Designing a minibinder against an Acb2/Tad1 hairpin domain-containing protein from Nostocales

Target sequence: MVKLIMDIPIEEYFRYHPPTPGSDRVRKHDRINALALEFAKAVDVEIEDPQCKQFAIFALQQARMFANQGITVDEIRQNLNAEQ

Starting binder: GEEERKALEEVLAAQKEMVKEDADLSSGAKLKAAIENYLAVSGNAFLVKMLSMLKTSVEFYLSQPEPEAREHVLGDLKDQVRFVIAIVEEHLAQ

Structure prediction before any mutation:
Amino acid sequence: MVKLIMDIPIEEYFRYHPPTPGSDRVRKHDRINALALEFAKAVDVEIEDPQCKQFAIFALQQARMFANQGITVDEIRQNLNAEQ
Amino acid sequence: GEEERKALEEVLAAQKEMVKEDADLSSGAKLKAAIENYLAVSGNAFLVKMLSMLKTSVEFYLSQPEPEAREHVLGDLKDQVRFVIAIVEEHLAQ
Repeated sequence: MVKLIMDIPIEEYFRYHPPTPGSDRVRKHDRINALALEFAKAVDVEIEDPQCKQFAIFALQQARMFANQGITVDEIRQNLNAEQ
Repeated sequence: GEEERKALEEVLAAQKEMVKEDADLSSGAKLKAAIENYLAVSGNAFLVKMLSMLKTSVEFYLSQPEPEAREHVLGDLKDQVRFVIAIVEEHLAQ
């Protein structure tokens, strides 16, 4: 029988990776990371099926990655526009 | 089979390189290639789906043109790779 991988705390799979300094970018990254971790904790608690749980947690990691990159792209565009 | 298992072991090796401090675009390209080789020979529907998802994240990283953007994406990607390492190791143990 395949053992579950949840012996490691779920927080280890949602580590904080700080963005480039900027107060609004940091706030947005903090909010996205906190929401993703909170959702992952709910998945971990409420779902027993190991495959569905694993896919849900992985999808949240992907969503976090894309959202965080979107925040970075938005700020780069904002900075370029402010220079003109 | 033996071919499938060897391909999965190569994925794991590339994953372990990907989570090292000095991982870079070369590490990502190697991981993508290892995943593609596994997908070509695998009959495991669960791993095929999981590694196809991981391949998408690796491709996103590889597509980042700016070093600052790449560095941030790399951090989030490493969390995903670590999660999938645990799954792959469990499958190889059986």

The structures and the effect of every swap are inferred from computer predictions, not measured.

What happens if the starting binder takes M50->F + D79->P + R82->K?

Result: The mutant scores below the start, which remains the working design. It has no reliable pose, so only the old contacts offer clues. In the binder's fourth helix, D79 forms a salt bridge with target R64 and hydrogen bonds with R15, H17 and Q61. Proline removes the charge and tends to kink helices, making it a likelier cause than the swaps beside target F55 and R15.

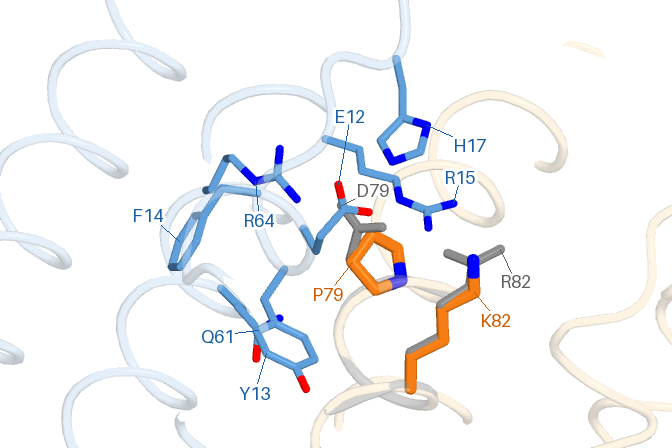
D79->P + R82->K overlaid on the earlier pose near target R15, H17 and R64, with old side chains gray, new ones orange and target residues blue. Only one of the repeated predictions is pictured each time, with dashes for its possible hydrogen bonds; the text goes by what most predictions agree on, which may be fewer bonds.

How does L54->Y + D76->E compare?

Result: Predicted binding is improved, and this becomes the working design. In the third helix, binder Y54 lies against target F58, as leucine did. Binder E76 gives up aspartate's salt bridge with target R64, keeps the contacts with M65 and N68, and reaches H17. The longer reach may help, but either swap could be responsible.

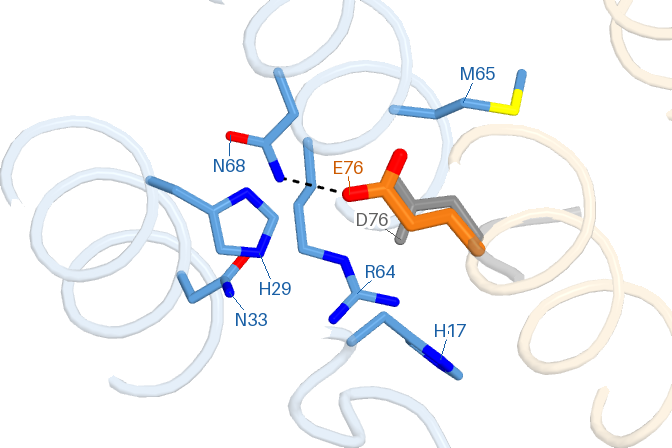
D76->E among target H17, R64, M65 and N68.

What about F46->Q + E76->Y + V84->I + I87->L?

Result: Predicted affinity decreases, so the working design stays. Binder Y76 adds contacts with target H29 and R64, and I84 still meets F58. However, binder Q46 loses the ring's packing against target Q54 and F55, and L87 also loses Q54. Thinner coverage of that patch, or the missing acid at binder position 76, may outweigh the gains.

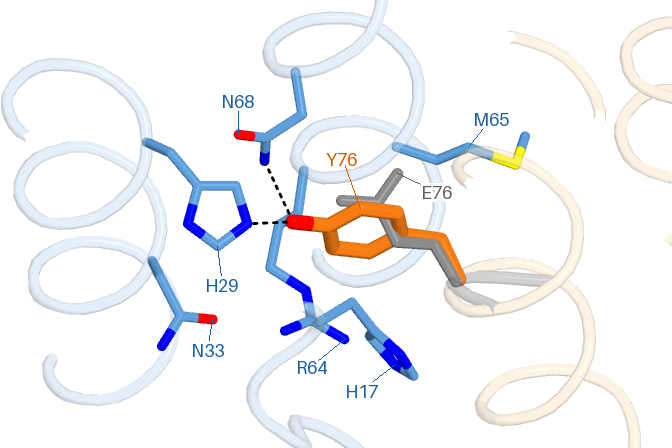
E76->Y beside target H17, H29, R64 and N68.

What does K6->A + M50->L + F60->N + E66->Y do?

Result: This mutant scores above the working design and replaces it. Binder N60 keeps phenylalanine's packing on target M65 and F66, while its amide hydrogen-bonds to Q69. In the binder's loop, E66 had no stable contact, whereas Y66 rests on target V73 and I76 and hydrogen-bonds to R77. Binder L50 retains target F55 and F58 but loses Q54, and position 6 makes no lasting contact either way. The new contacts at 60 and 66 plausibly explain the gain, though neither is tested alone.

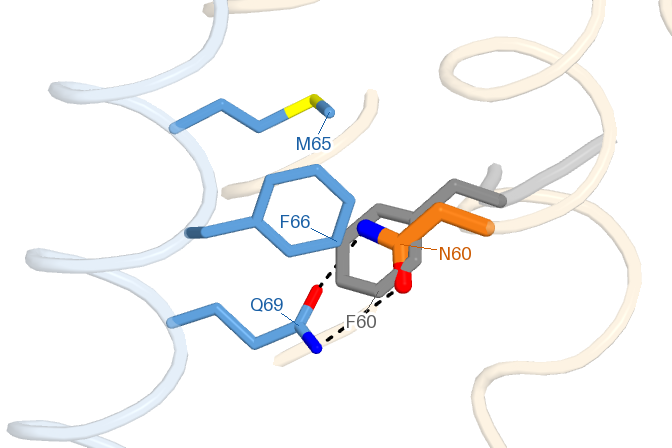
F60->N beside target M65, F66 and Q69.

How does the binder fare with E68->W + R82->W + A86->V?

Result: It scores far below the working design, with no dependable pose, and the swaps are dropped. Tryptophan cannot reproduce binder E68's salt bridge with target R25, and its hydrogen bond to T20 probably goes too. The other swaps add bulk where binder R82 meets target Y13 and R15 and where A86 meets I5, so crowding may contribute.

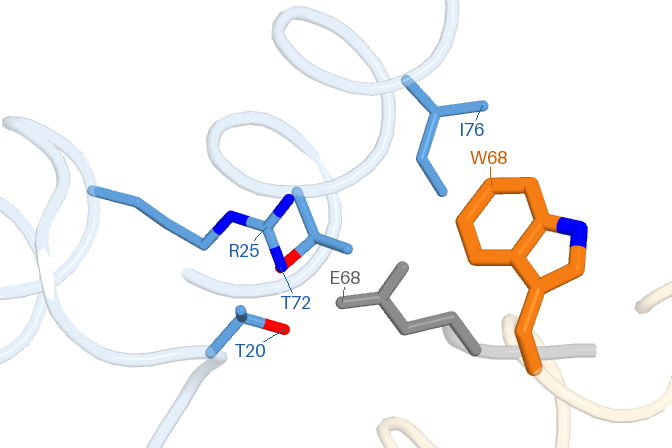
E68->W overlaid on the earlier pose near target T20 and R25.

What is the effect of L50->F + E76->D?

Result: Predicted binding is essentially unchanged, and the working design is kept. Binder F50 adds target Q54 to its contacts with F55 and F58. Binder D76 regains the salt bridge with target R64 but no longer reaches H17. Both positions seem to allow some variation, though opposing effects could be cancelling.

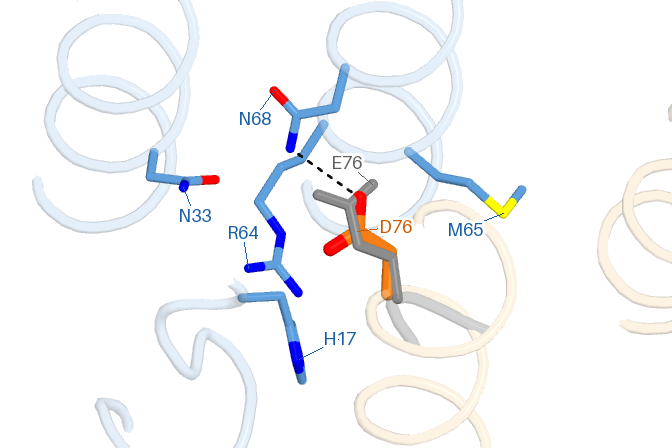
E76->D near target H17, R64 and N68.

Where does N60->I + E76->S + Q80->S lead?

Result: Predicted affinity decreases sharply, no clear pose emerges, and the working design stands. Isoleucine cannot make binder N60's side-chain hydrogen bond to target Q69. The serines are probably too short to replace binder E76 against target M65 and N68, or binder Q80 against target F58 and Q61.

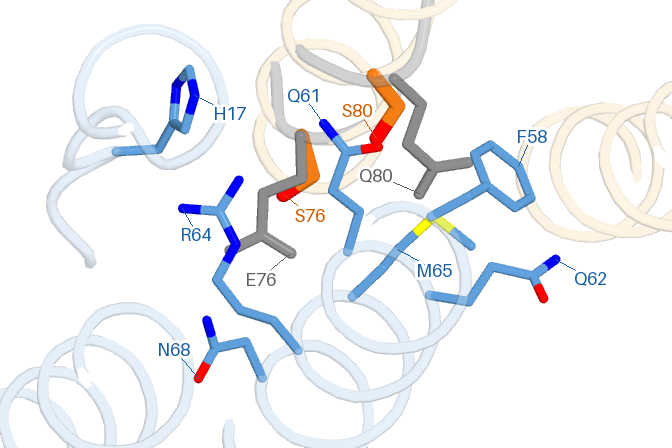
E76->S + Q80->S overlaid on the earlier pose near target F58, Q61, M65 and N68.

What if the swaps are K49->I + Q80->Y?

Result: Predicted binding is greatly reduced, and the mutant, whose pose is uncertain, is set aside. Binder K49 lays its long chain on target F55, which branched isoleucine may not match. Binder Q80 sits centrally against target F58 and Q61, where a rigid ring may not fit.

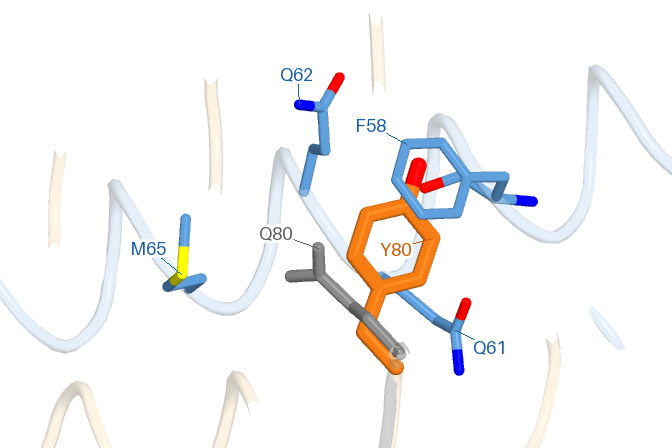
Q80->Y overlaid on the earlier pose near target F58, Q61 and Q62.

How about Y54->W + E76->G + R82->M?

Result: The mutant scores well below the working design, lacks a trustworthy pose and is discarded. Glycine removes the side chain with which binder E76 touches target H17, R64, M65 and N68, and may loosen the helix. Tryptophan could crowd target F58. Methionine removes a positive charge near target R15, but any benefit is hidden.

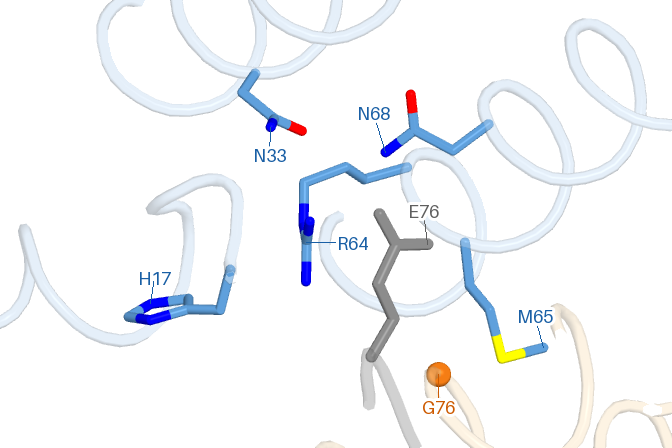
E76->G near target H17, R64, M65 and N68.

What follows from F46->L + L50->N + M53->L?

Result: Predicted affinity decreases steeply, with no settled pose, so the working design holds. All three positions lie on the binder's third helix and cover target F55, with L50 and M53 also covering F58. Polar asparagine is a poor partner for those rings, and the leucines may fill the space less well than the residues they replace.

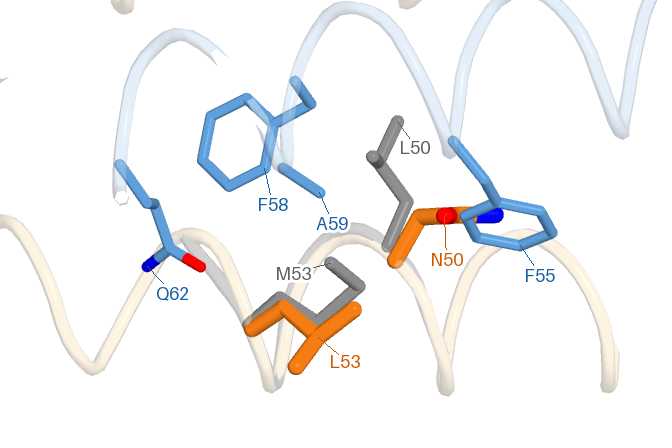
L50->N + M53->L overlaid on the earlier pose near target F55 and F58.

What comes of N60->F + Y66->L + E76->D + D79->P?

Result: This mutant scores far below the working design and is dropped, its pose unresolved. Binder F60 and L66 lack the groups that hydrogen-bond to target Q69 and R77. Aspartate at binder position 76 was tolerated earlier, so proline's disruption of the network around target R64 is a stronger suspect.

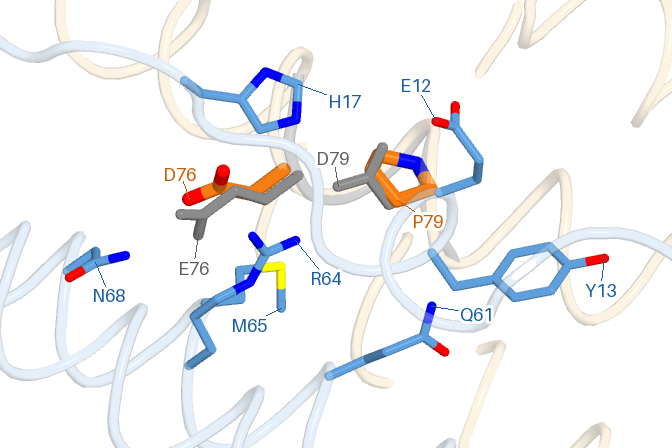
E76->D + D79->P overlaid on the earlier pose near target H17, R64 and N68.

And G1->S + N60->F + D79->P?

Result: Predicted binding is heavily reduced, again without a credible pose, and the working design is retained. Binder G1 has no persistent target contact, and F60 was compatible with a pose in the starting binder. Suspicion again falls mainly on losing binder D79, although proline is never tested by itself.

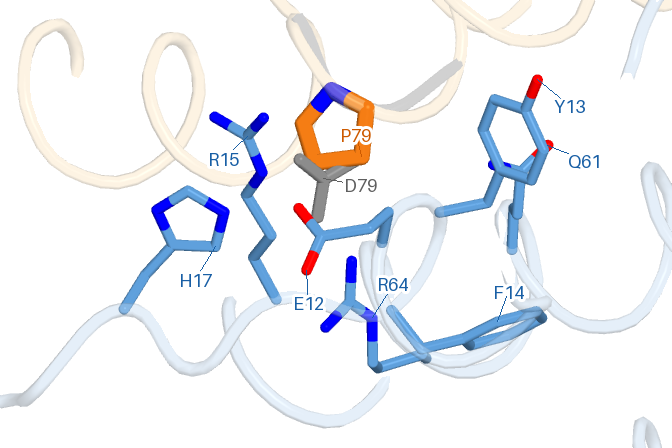
D79->P overlaid on the earlier pose near target R15, H17 and R64.

How does L50->V + Y66->Q perform?

Result: A large decrease in predicted affinity, with no firm pose, leaves the working design in place. Valine is shorter than the methionine, leucine and phenylalanine accepted at binder position 50, and may fall short of target F55 and F58. Glutamine gives up binder Y66's ring against target V73 and I76. The starting binder managed without that ring, so its loss may not be the whole explanation.

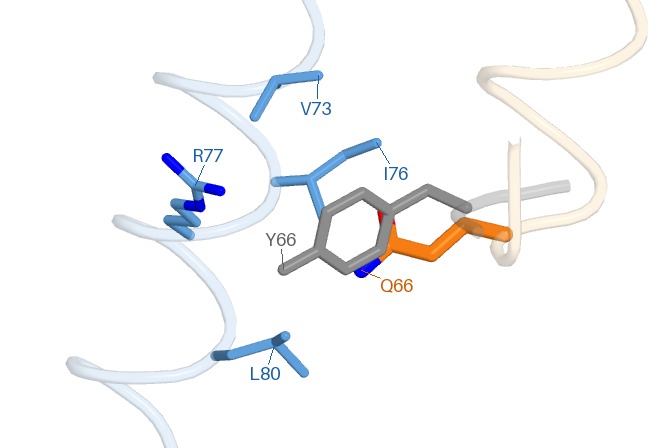
Y66->Q overlaid on the earlier pose near target V73, I76 and R77.

What happens with Y54->L + A69->V + H72->G?

Result: Predicted affinity increases, making this the working design. Binder A69 only grazed the target, whereas V69 sits against target Q69, T72 and V73. Binder L54 still meets target F58. Glycine loses binder H72's contacts with target H17 and H29, while binder E76 gains a salt bridge with target R64. Better filling by valine is a plausible reason, but the swaps cannot be separated.

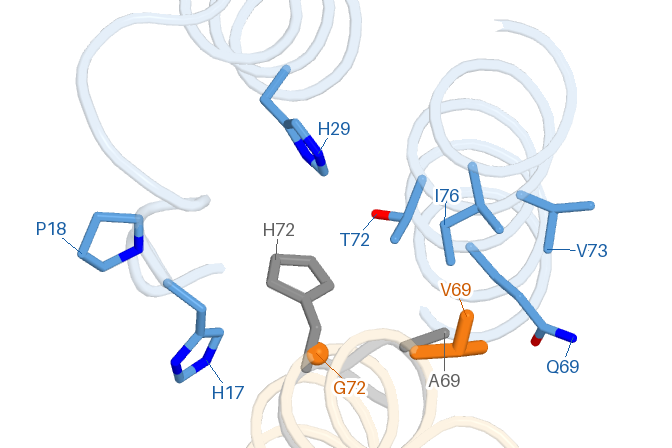
A69->V + H72->G near target H17, H29, Q69, T72 and V73.

What does K49->E + L54->Y + A93->L bring?

Result: The mutant scores below the working design and is not kept. Binder E49 and Y54 still touch target F55 and F58, respectively. Binder L93 loses alanine's contact with target V2, and binder Q80 loses target Q62. These small changes do not clearly explain the decline, especially as Y54 featured in an earlier improvement.

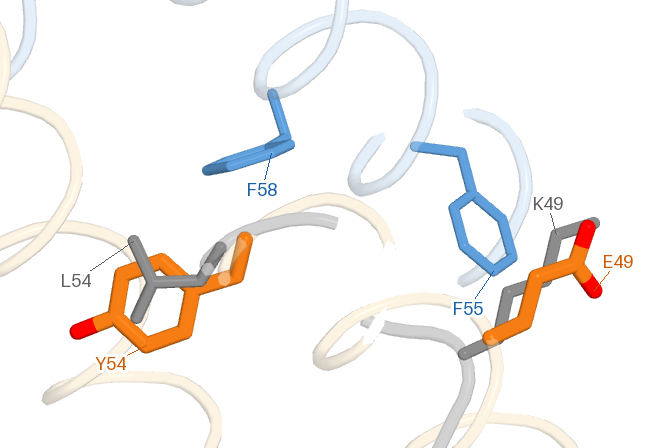
K49->E + L54->Y beside target F55 and F58.

What is the effect of V69->A + Q80->R?

Result: Predicted binding is strongly reduced, no reliable pose is found, and the working design stays. Alanine gives up valine's packing, but earlier designs held a pose with it. That points toward binder position 80, where glutamine fits against target F58, Q61 and Q62 and hydrogen-bonds to the Q61 backbone. Arginine may be too long, or its charge unwelcome there.

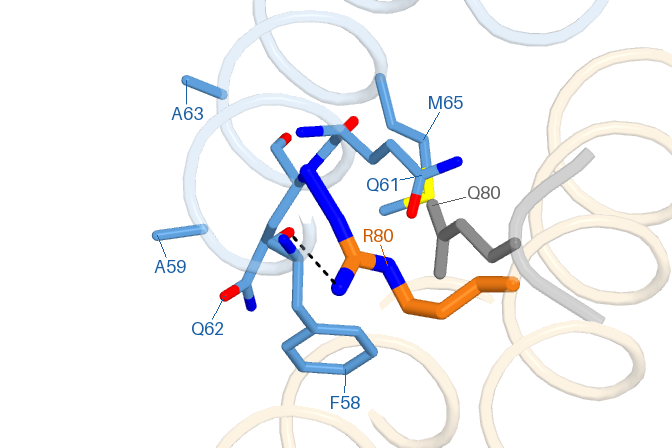
Q80->R overlaid on the earlier pose near target F58, Q61 and Q62.

The best design overall carries K6->A + M50->L + F60->N + E66->Y + A69->V + H72->G + D76->E. It scores far above the start, and its interface is predicted with confidence.

Final binder: GEEERAALEEVLAAQKEMVKEDADLSSGAKLKAAIENYLAVSGNAFLVKLLSMLKTSVENYLSQPYPEVREGVLGELKDQVRFVIAIVEEHLAQ

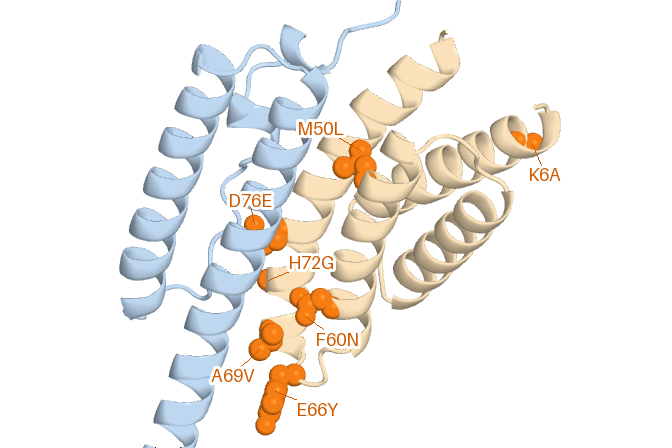
The final complex, with the target pale blue, the binder pale orange and the side chains changed from the start as orange spheres.

The predictions favor a binder that covers target F55 and F58 with substantial hydrophobic side chains, here F46, L50, M53 and L54. Binder F83, never swapped, extends this packing to target I5, Y13 and I57. At the other end, the favored design places binder Y66 against target I76 and binder V69 against target T72 and V73.

They also favor well-placed polar groups: binder D79 and an acid at 76 near target R64, binder E68 opposite target R25, binder N60 beside target Q69, and binder Q80 beside target Q61. They disfavor mutants with proline at binder position 79, very small residues at 76, serine or bulky replacements at 80, and short or polar residues at 50. Because every mutant combines swaps, each of these preferences remains an inference.